# Editing a helical minibinder against a Mortierella lipid transfer protein

The binder covers a surface formed by two short stretches of strand and the turn between them, a loop rich in aromatic residues and prolines, and the target's C-terminal tail. The target is a phosphatidylglycerol/phosphatidylinositol transfer protein from an unclassified Mortierella. Every structure and every reported effect on binding is a computational prediction, not an experimental measurement.

Target sequence: MKVNASFVILATAALAVVSAQTGPFTSFADCVTSPTQLTTTSFSLAPVPMCIAKPYCLTTTGTLSTAIIAGAKLAILGKYLQRVVYIDNRDLCTVLAANGTPCPVAAGPITLNMCINVKPNFWPNVPTNFQFQAVNGDGNILFCKAGKIPSFALNL

Starting binder, 93 residues: SLSEEDKEEVQRFLQRNNVRFLERIDRLLKRGDFESVYRALDRLIRRIKRFRRERFGDNKDLKKKLRELFKNFRKLVDRQVEIDKKLLERQQQ

This is the structural model for those sequences.
């Protein structure tokens, strides 16, 4: 089990050399055990590393059991040693509309692209466990994905 | 303004100091020593300011970016202290 140390080392090396050549990050696990309204077949984040005040995109493919409706929220939470180092809460429908999929988003097969600017309210350059949780306008969970992602870099 | 080598130096400096700081305050927060958390934050900020001043002088763009960073550090530390104070109060009930 070398995930923590190896992952940190790989993240720091990637900052120096290869941000344009690194493929999307896909090593996500579900952070809820109950059924979700989006059943995902893929979930990815690019680019890695993420940089302050620059966009990153979450892309997911799957099947919606019900429409995504107004009031939907996207919560982005980053932690190190169980300490919160990043918080970003977004109106999901605003994010989706900006990416060509305005709410209501019909049930059925779907590909969602959620591009978001990194907020400056974070602790940069630490290994970070991220959670991306979306809750629909009806209060039910759309998805919850967690992954250990190379740290944010300060945009110099 | 900064060369790629200079940017790398700043990122490595921040990584080392930010990881050490978070590890230190995690221990301080767990034992309820909140005054020392703020002293550690002040020391971190002074160390980053000294590094900037000594290596990059009066680079206004870097200074502005670091000022925003320090503001965010304060907000995040305030939140951590608030959470841990509430946890300690709950444990005493």
């Amino acid at each position: 089990m070398k995930v923590n140390a190896s992952f940190v080392i790989l993240a720091t090396a990637a900052l120096a050399v290869v941000s344009a050549q690194t493929g999307p990050f896909t090593s996500f696990a579900d952070c809820v055990t109950s059924p979700t309204q989006l059943t995902t077949t893929s979930f990815s984040l690019a680019p890695v590393p993420m940089c302050i005040a620059k966009p990153y995109c979450l892309t997911t493919t799957g099947t919606l059991s019900t429409a995504i409706i107004a009031g939907a929220k996207l919560a982005i939470l980053g932690k190190y040693l169980q300490r919160v180092v990043y918080i970003d809460n977004r109106d999901l429908c605003t994010v989706l509309a900006a990416n060509g999929t305005p709410c209501p988003v019909a049930a059925g097969p779907i590909t969602l692209n959620m591009c978001i600017n990194v907020k400056p309210n974070f602790w940069p350059n630490v290994p970070t466990n991220f959670q991306f949780q979306a809750v629909n306008g009806d209060g039910n969970i759309l998805f919850c994905k967690a992954g250990k992602i190379p740290s944010f870099a300060l945009n110099l | 303004s900064l060369s790629e080598e200079d940017k790398e130096e700043v990122q490595r400096f921040l990584q080392r100091n930010n990881v050490r700081f978070l590890e230190r305050i995690d221990r301080l927060l767990k034992r309820g020593d909140f005054e020392s958390v703020y002293r550690a934050l002040d020391r971190l900020i002074r160390r980053i300011k000294r590094f900037r001043r000594e290596r990059f002088g009066d680079n206004k763009d870097l200074k502005k970016k670091l000022r925003e960073l320090f503001k965010n550090f304060r907000k995040l530390v305030d939140r951590q202290v608030e959470i841990d104070k509430k946890l300690l109060e709950r444990q005493q009930q």

The binder meets the target mainly through helices 1 and 3. Each design edits the incumbent, the best binder so far, and is compared with it.

## Along the target's Trp123 loop

The first design is N18F+L22P. Binder Asn18 touches target Trp123 and hydrogen-bonds to the Pro124 backbone, while binder Leu22 rests against target Tyr80, Trp123 and Val126. The modelled interface deteriorates. Pro22 keeps those neighbors, but Phe18 only touches Pro124. The lost hydrogen bond or a proline distorting helix 1 could be responsible.

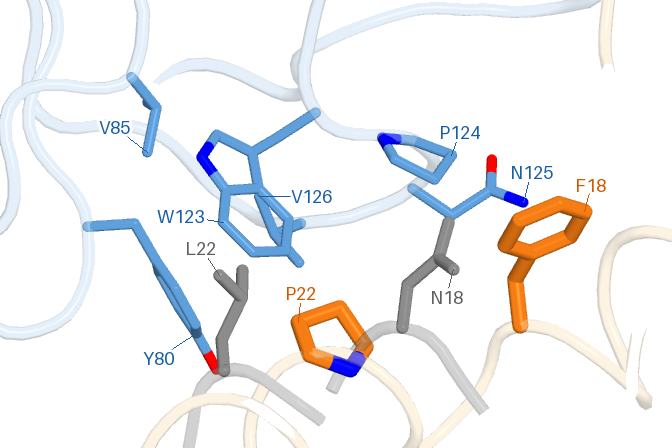
N18F+L22P near target Tyr80, Trp123, Pro124 and Val126, with old side chains gray, new ones orange and target residues blue. Here and below, any dashes link polar atoms that lie close in one sampled model; only those that persist from model to model count as bonds in the text.

L14P+K30N replaces binder Leu14, which lies against target Asn125 and Leu154, and binder Lys30, which grazes target Arg83. The predicted loss is large. No reliable bound arrangement emerges, plausibly because proline disrupts the helix, although the edits are not separated.

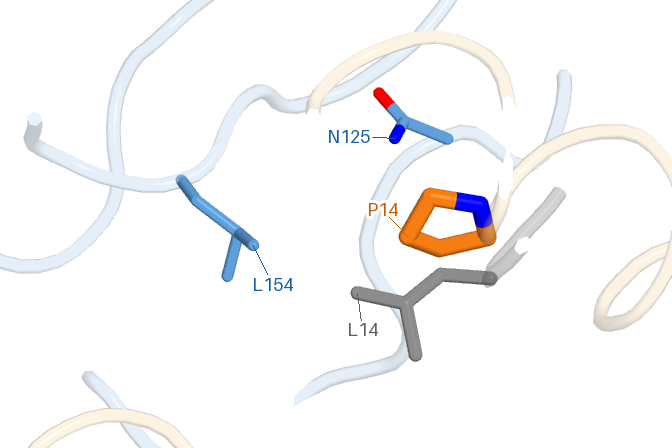
L14P beside target Asn125 and Leu154.

F73Q+L76K alters binder Phe73, in contact with target Trp123 and Pro124, and binder Leu76, in contact with target Phe122 and Trp123. Predicted affinity is essentially unchanged. Gln73 retains only Trp123, while Lys76 adds target Asn121. Long polar side chains may still cover these rings with their carbon stems.

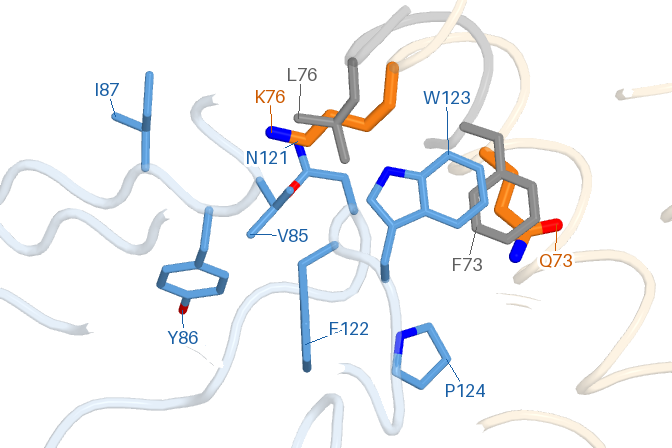
F73Q+L76K near target Asn121, Phe122, Trp123 and Pro124.

## Around target Tyr80 and Arg83

K30Q changes only binder Lys30, at the fringe of target Arg83. It comes out behind in the prediction. Gln30 is equally peripheral, but binder Asn18 loses target Trp123 and binder Gln80 loses its hydrogen bond to the target Val84 backbone. The local contacts do not explain these shifts.

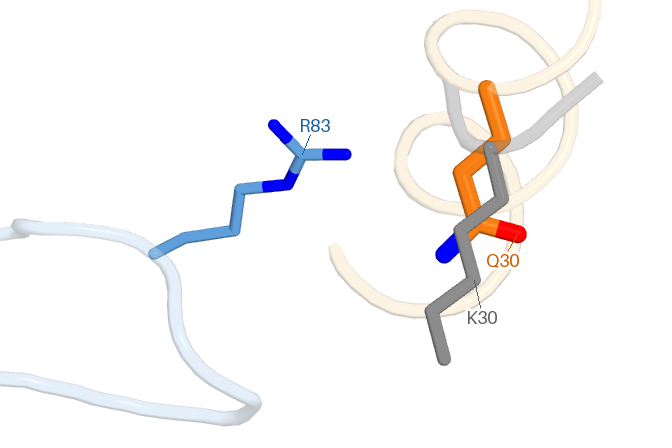
K30Q beside target Arg83.

In L29F+L41I, binder Leu29 starts against target Arg83, and binder Leu41 has no consistent target partner. The calculation disfavors the pair. Phe29 stays on Arg83 and Ile41 reaches target Trp123, so the contacts offer no clear reason; added contact alone does not ensure a better fit.

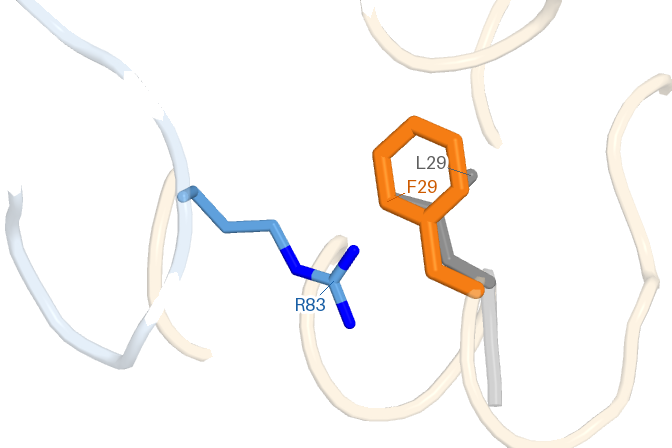
L29F beside target Arg83.

L22F enlarges binder Leu22, which sits among target Tyr80, Trp123 and Val126. The modelled interface improves, and this design becomes the incumbent. Phe22 keeps those partners and extends to target Val85. Its broad nonpolar ring probably fills this hydrophobic patch more completely than leucine.

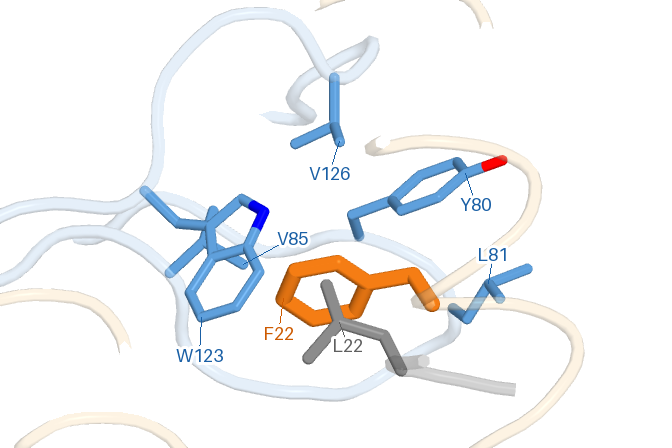
L22F among target Tyr80, Leu81, Val85, Trp123 and Val126.

## The target-facing side of helix 3

K65Q edits binder Lys65, which touches target Asn155 and Leu156 and hydrogen-bonds to the Asn155 backbone. The prediction is about level, so Lys65 stays. Gln65 preserves the bond and leans on target Leu154 instead, suggesting that a neutral hydrogen-bond donor serves as well as a charged one.

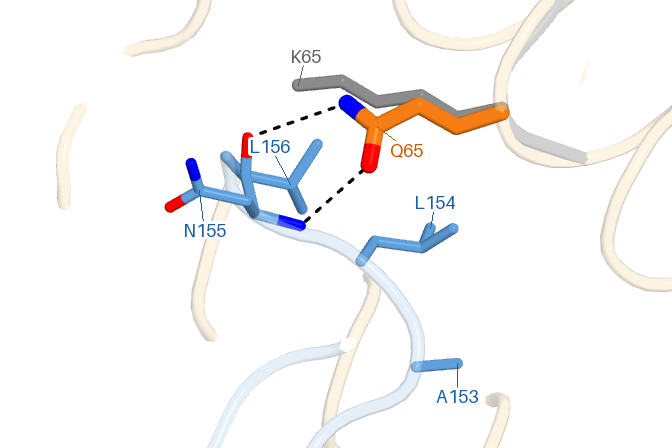
K65Q near target Leu154, Asn155 and Leu156, with the old binder laid onto the new pose.

F21Y+L76R changes binder Phe21, against target Trp123, and binder Leu76, against target Phe122 and Trp123. Predicted affinity rises, and both edits join Phe22 in the incumbent. Tyr21 makes no persistent contact here, whereas Arg76 keeps Phe122 and hydrogen-bonds to the target Val84 backbone. Arginine's reach and hydrogen-bonding tip may help, but neither edit is tested alone.

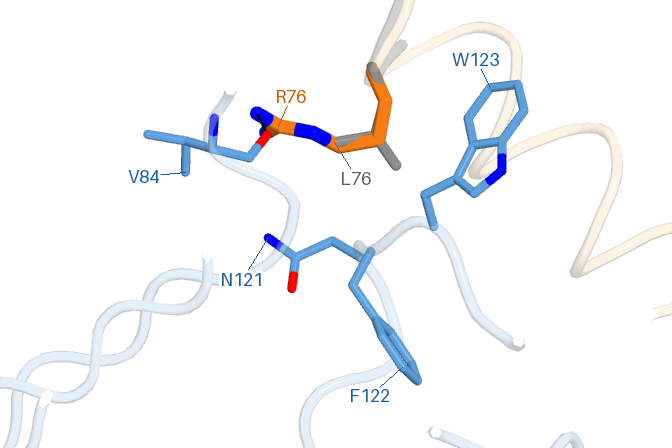
L76R near target Val84, Asn121, Phe122 and Trp123.

D84Y replaces binder Asp84, which forms a salt bridge with target Arg83. The design falls far behind in the prediction. Tyr84 lies against Arg83 and hydrogen-bonds to it, while binder Leu29 loses touch with that arginine. A neutral ring apparently cannot make up for the lost charge pairing.

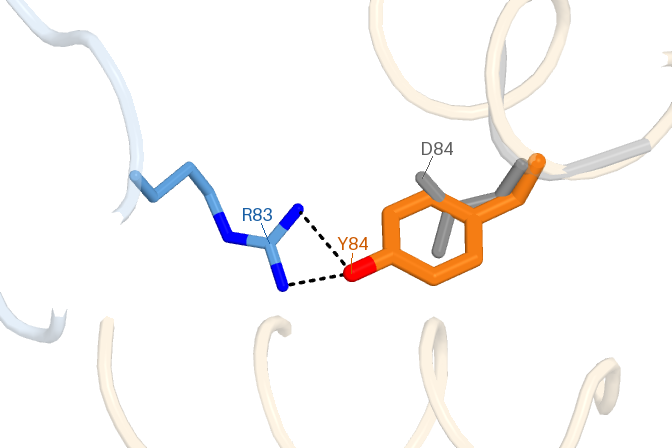
D84Y beside target Arg83, with the old binder laid onto the new pose.

## The hydrophobic patch and its neighbors

F22Y+L62W edits binder Phe22, now touching target Tyr80, Leu81, Arg83, Val85 and Trp123, and binder Leu62, which only brushes target Leu156. Predicted affinity falls sharply. Tyr22 keeps the same partners and Trp62 settles against Leu156, so the contacts do not explain the drop. Burying a hydroxyl or accommodating the bulky tryptophan may be costly.

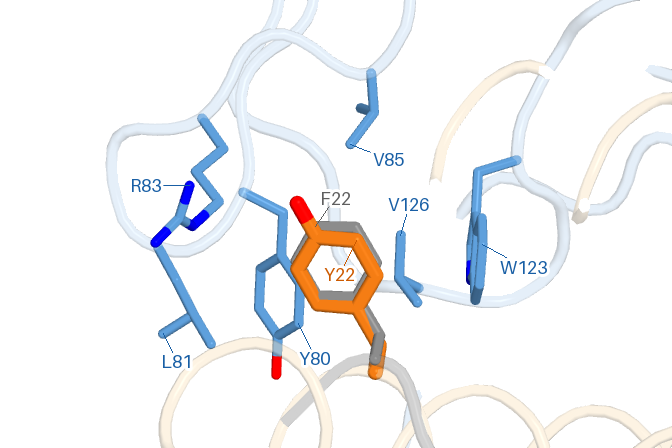
F22Y among target Tyr80, Leu81, Arg83, Val85 and Trp123.

F22K+L29W replaces binder Phe22 in the same patch and binder Leu29 next to target Arg83. The calculation strongly disfavors it and finds no dependable binding position. A charge in the hydrophobic patch is a likely cause, though Trp29 could also crowd the interface.

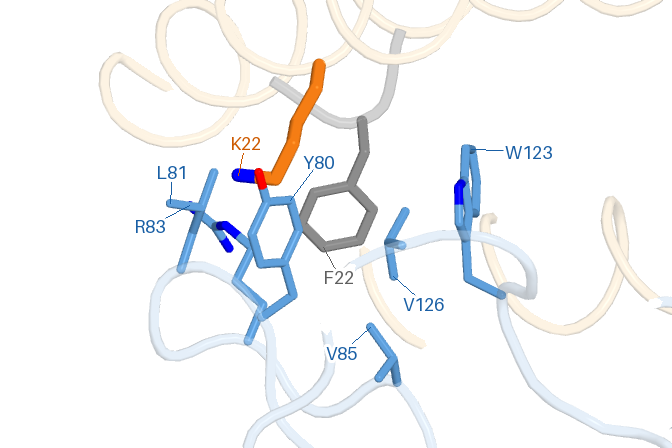
F22K near target Tyr80, Val85 and Trp123, with the variant laid onto the earlier design's pose.

L41V+D84Y changes binder Leu41, marginally in contact with target Trp123, and binder Asp84, the salt-bridge partner of target Arg83. The result is a large predicted loss. Val41 has no lasting target contact, and Tyr84 again trades the salt bridge for a hydrogen bond and packing. D84Y alone has a similar effect, so it probably accounts for this one.

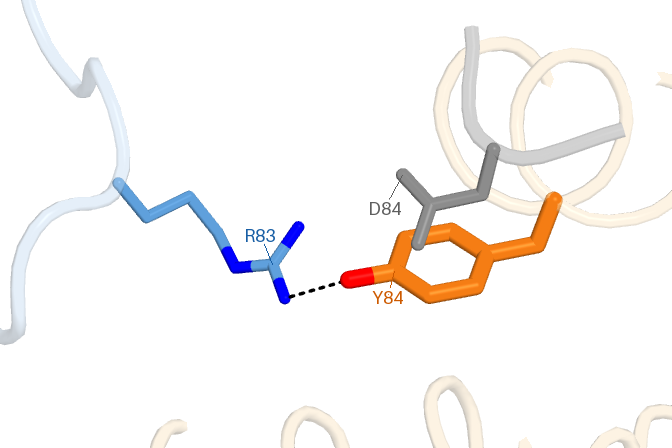
D84Y next to target Arg83.

## The target's tail and the interface rim

K7E reverses the charge of binder Lys7, which touches target Leu156 and hydrogen-bonds to its backbone. Predicted affinity holds roughly steady. Glu7 loses the bond but keeps the packing, so this bond, probably exposed to water, seems to contribute little.

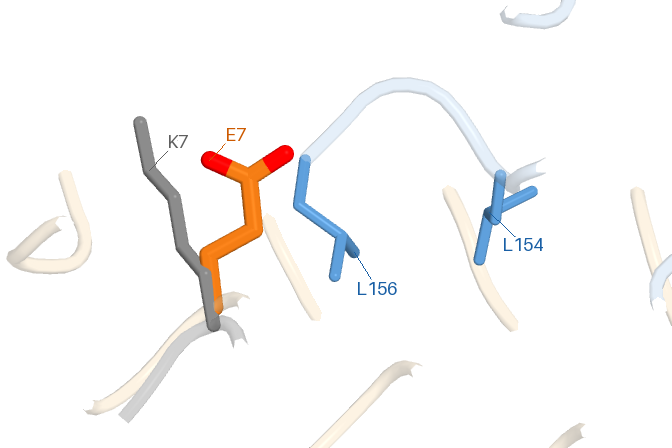
K7E near target Leu154 and Leu156.

L66I edits binder Leu66, which scarcely reaches target Leu154. The calculation shows no clear preference. Ile66 remains just as marginal, as might be expected for a similar side chain at the edge.

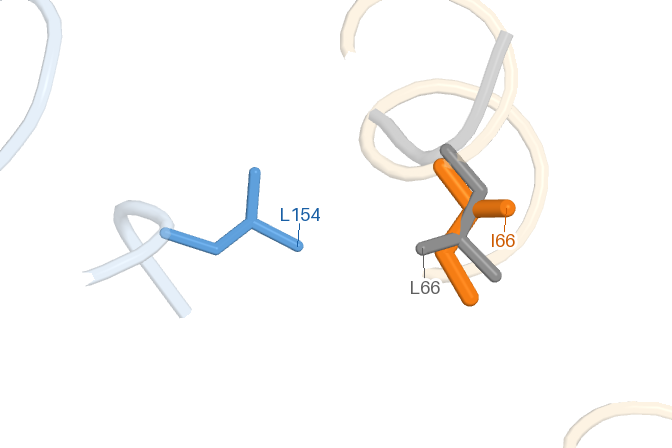
L66I beside target Leu154.

E23D shortens binder Glu23, which hydrogen-bonds to target Tyr80 and touches Leu81. The modelled interface is neither clearly better nor worse, and the incumbent stands. Asp23 gives up Leu81 but keeps the hydrogen bond, suggesting that either acid fits.

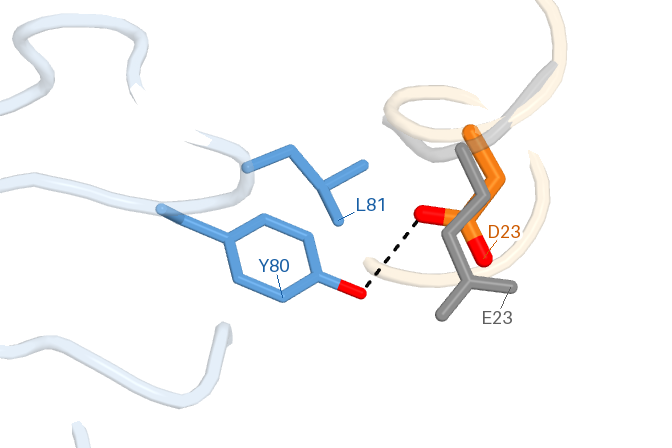
E23D near target Tyr80 and Leu81.

Q11H+N72T edits two polar residues. Binder Gln11 hydrogen-bonds to target Asn125 and the Leu154 backbone and touches Ala153 and Leu156; binder Asn72 hydrogen-bonds to the target Pro120 backbone and touches Asn121. The pair yields a predicted gain and enters the incumbent. His11 keeps the tail contacts and Thr72 adds target Phe122, while the bonds to Asn125 and Pro120 disappear. Closer packing may outweigh those bonds, but the credit cannot be divided.

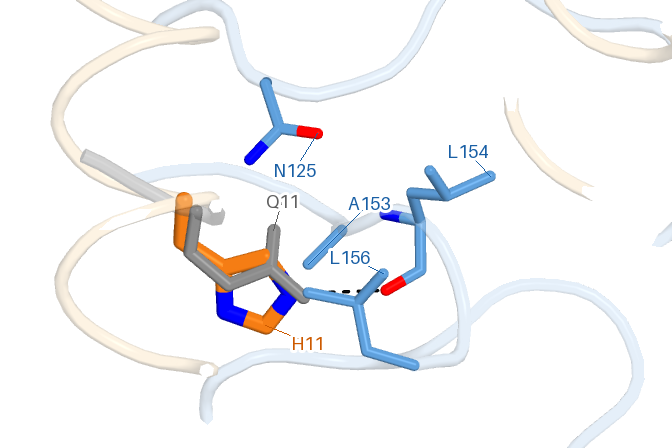
Q11H near target Asn125, Ala153, Leu154 and Leu156.

Q15E puts a charge on binder Gln15, which now rests on target Asn125. Predicted affinity falls. Glu15 only skims target Asn125 and Pro150, and binder Val19 loses target Tyr80 and Pro127. A carboxylate with no positive partner may prefer water, shifting this part of the helix.

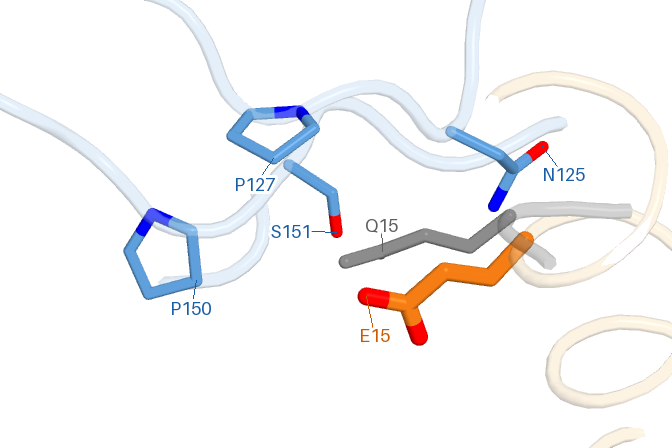
Q15E near target Asn125, Pro127, Pro150 and Ser151.

## What the predictions favor at this surface

The best design carries Q11H+F21Y+L22F+N72T+L76R. It comes out far ahead of the start in the prediction, with a confidently modelled interface.

Final binder: SLSEEDKEEVHRFLQRNNVRYFERIDRLLKRGDFESVYRALDRLIRRIKRFRRERFGDNKDLKKKLRELFKTFRKRVDRQVEIDKKLLERQQQ

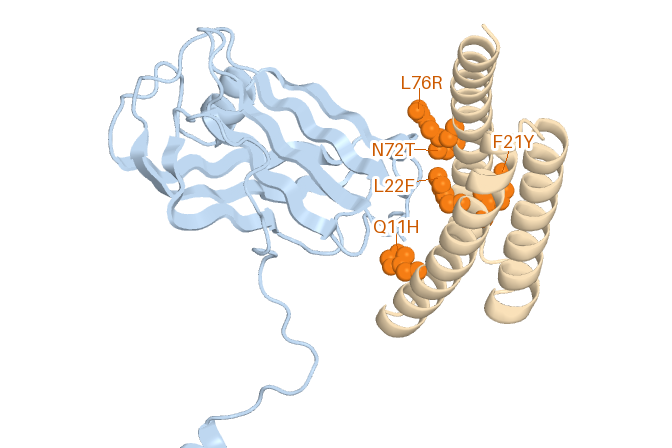
The final complex, with the target pale blue, the binder pale orange and side chains that differ from the start as orange spheres.

The clearest preferences are a nonpolar ring at binder position 22, where phenylalanine spans target Tyr80, Val85, Trp123 and Val126, and an acid at binder position 84 to pair with target Arg83. Binder Asp26 forms a further salt bridge to that arginine, though it is never edited.

In the final model, binder Asn18, Tyr21, Phe73, Arg76 and Val77 surround target Trp123, and Arg76 hydrogen-bonds to the target Asn121 backbone. Binder Thr72 rests on target Asn121 and Phe122, while binder His11 and Leu14 hold the tail. The predictions favor these side chains that combine packing with some polarity, although the edits at 11, 21, 72 and 76 are supported only in pairs. They also favor keeping neutral Gln15 and Lys30 in the binder, and tolerate the substitutions tried at positions 7, 23, 65 and 66.

The calculation argues against trading binder Asp84 for tyrosine or acidifying position 15. On the weaker evidence of paired edits, it also discourages proline in helix 1, a hydroxyl or charge at position 22, and bulky aromatics at positions 29 and 62.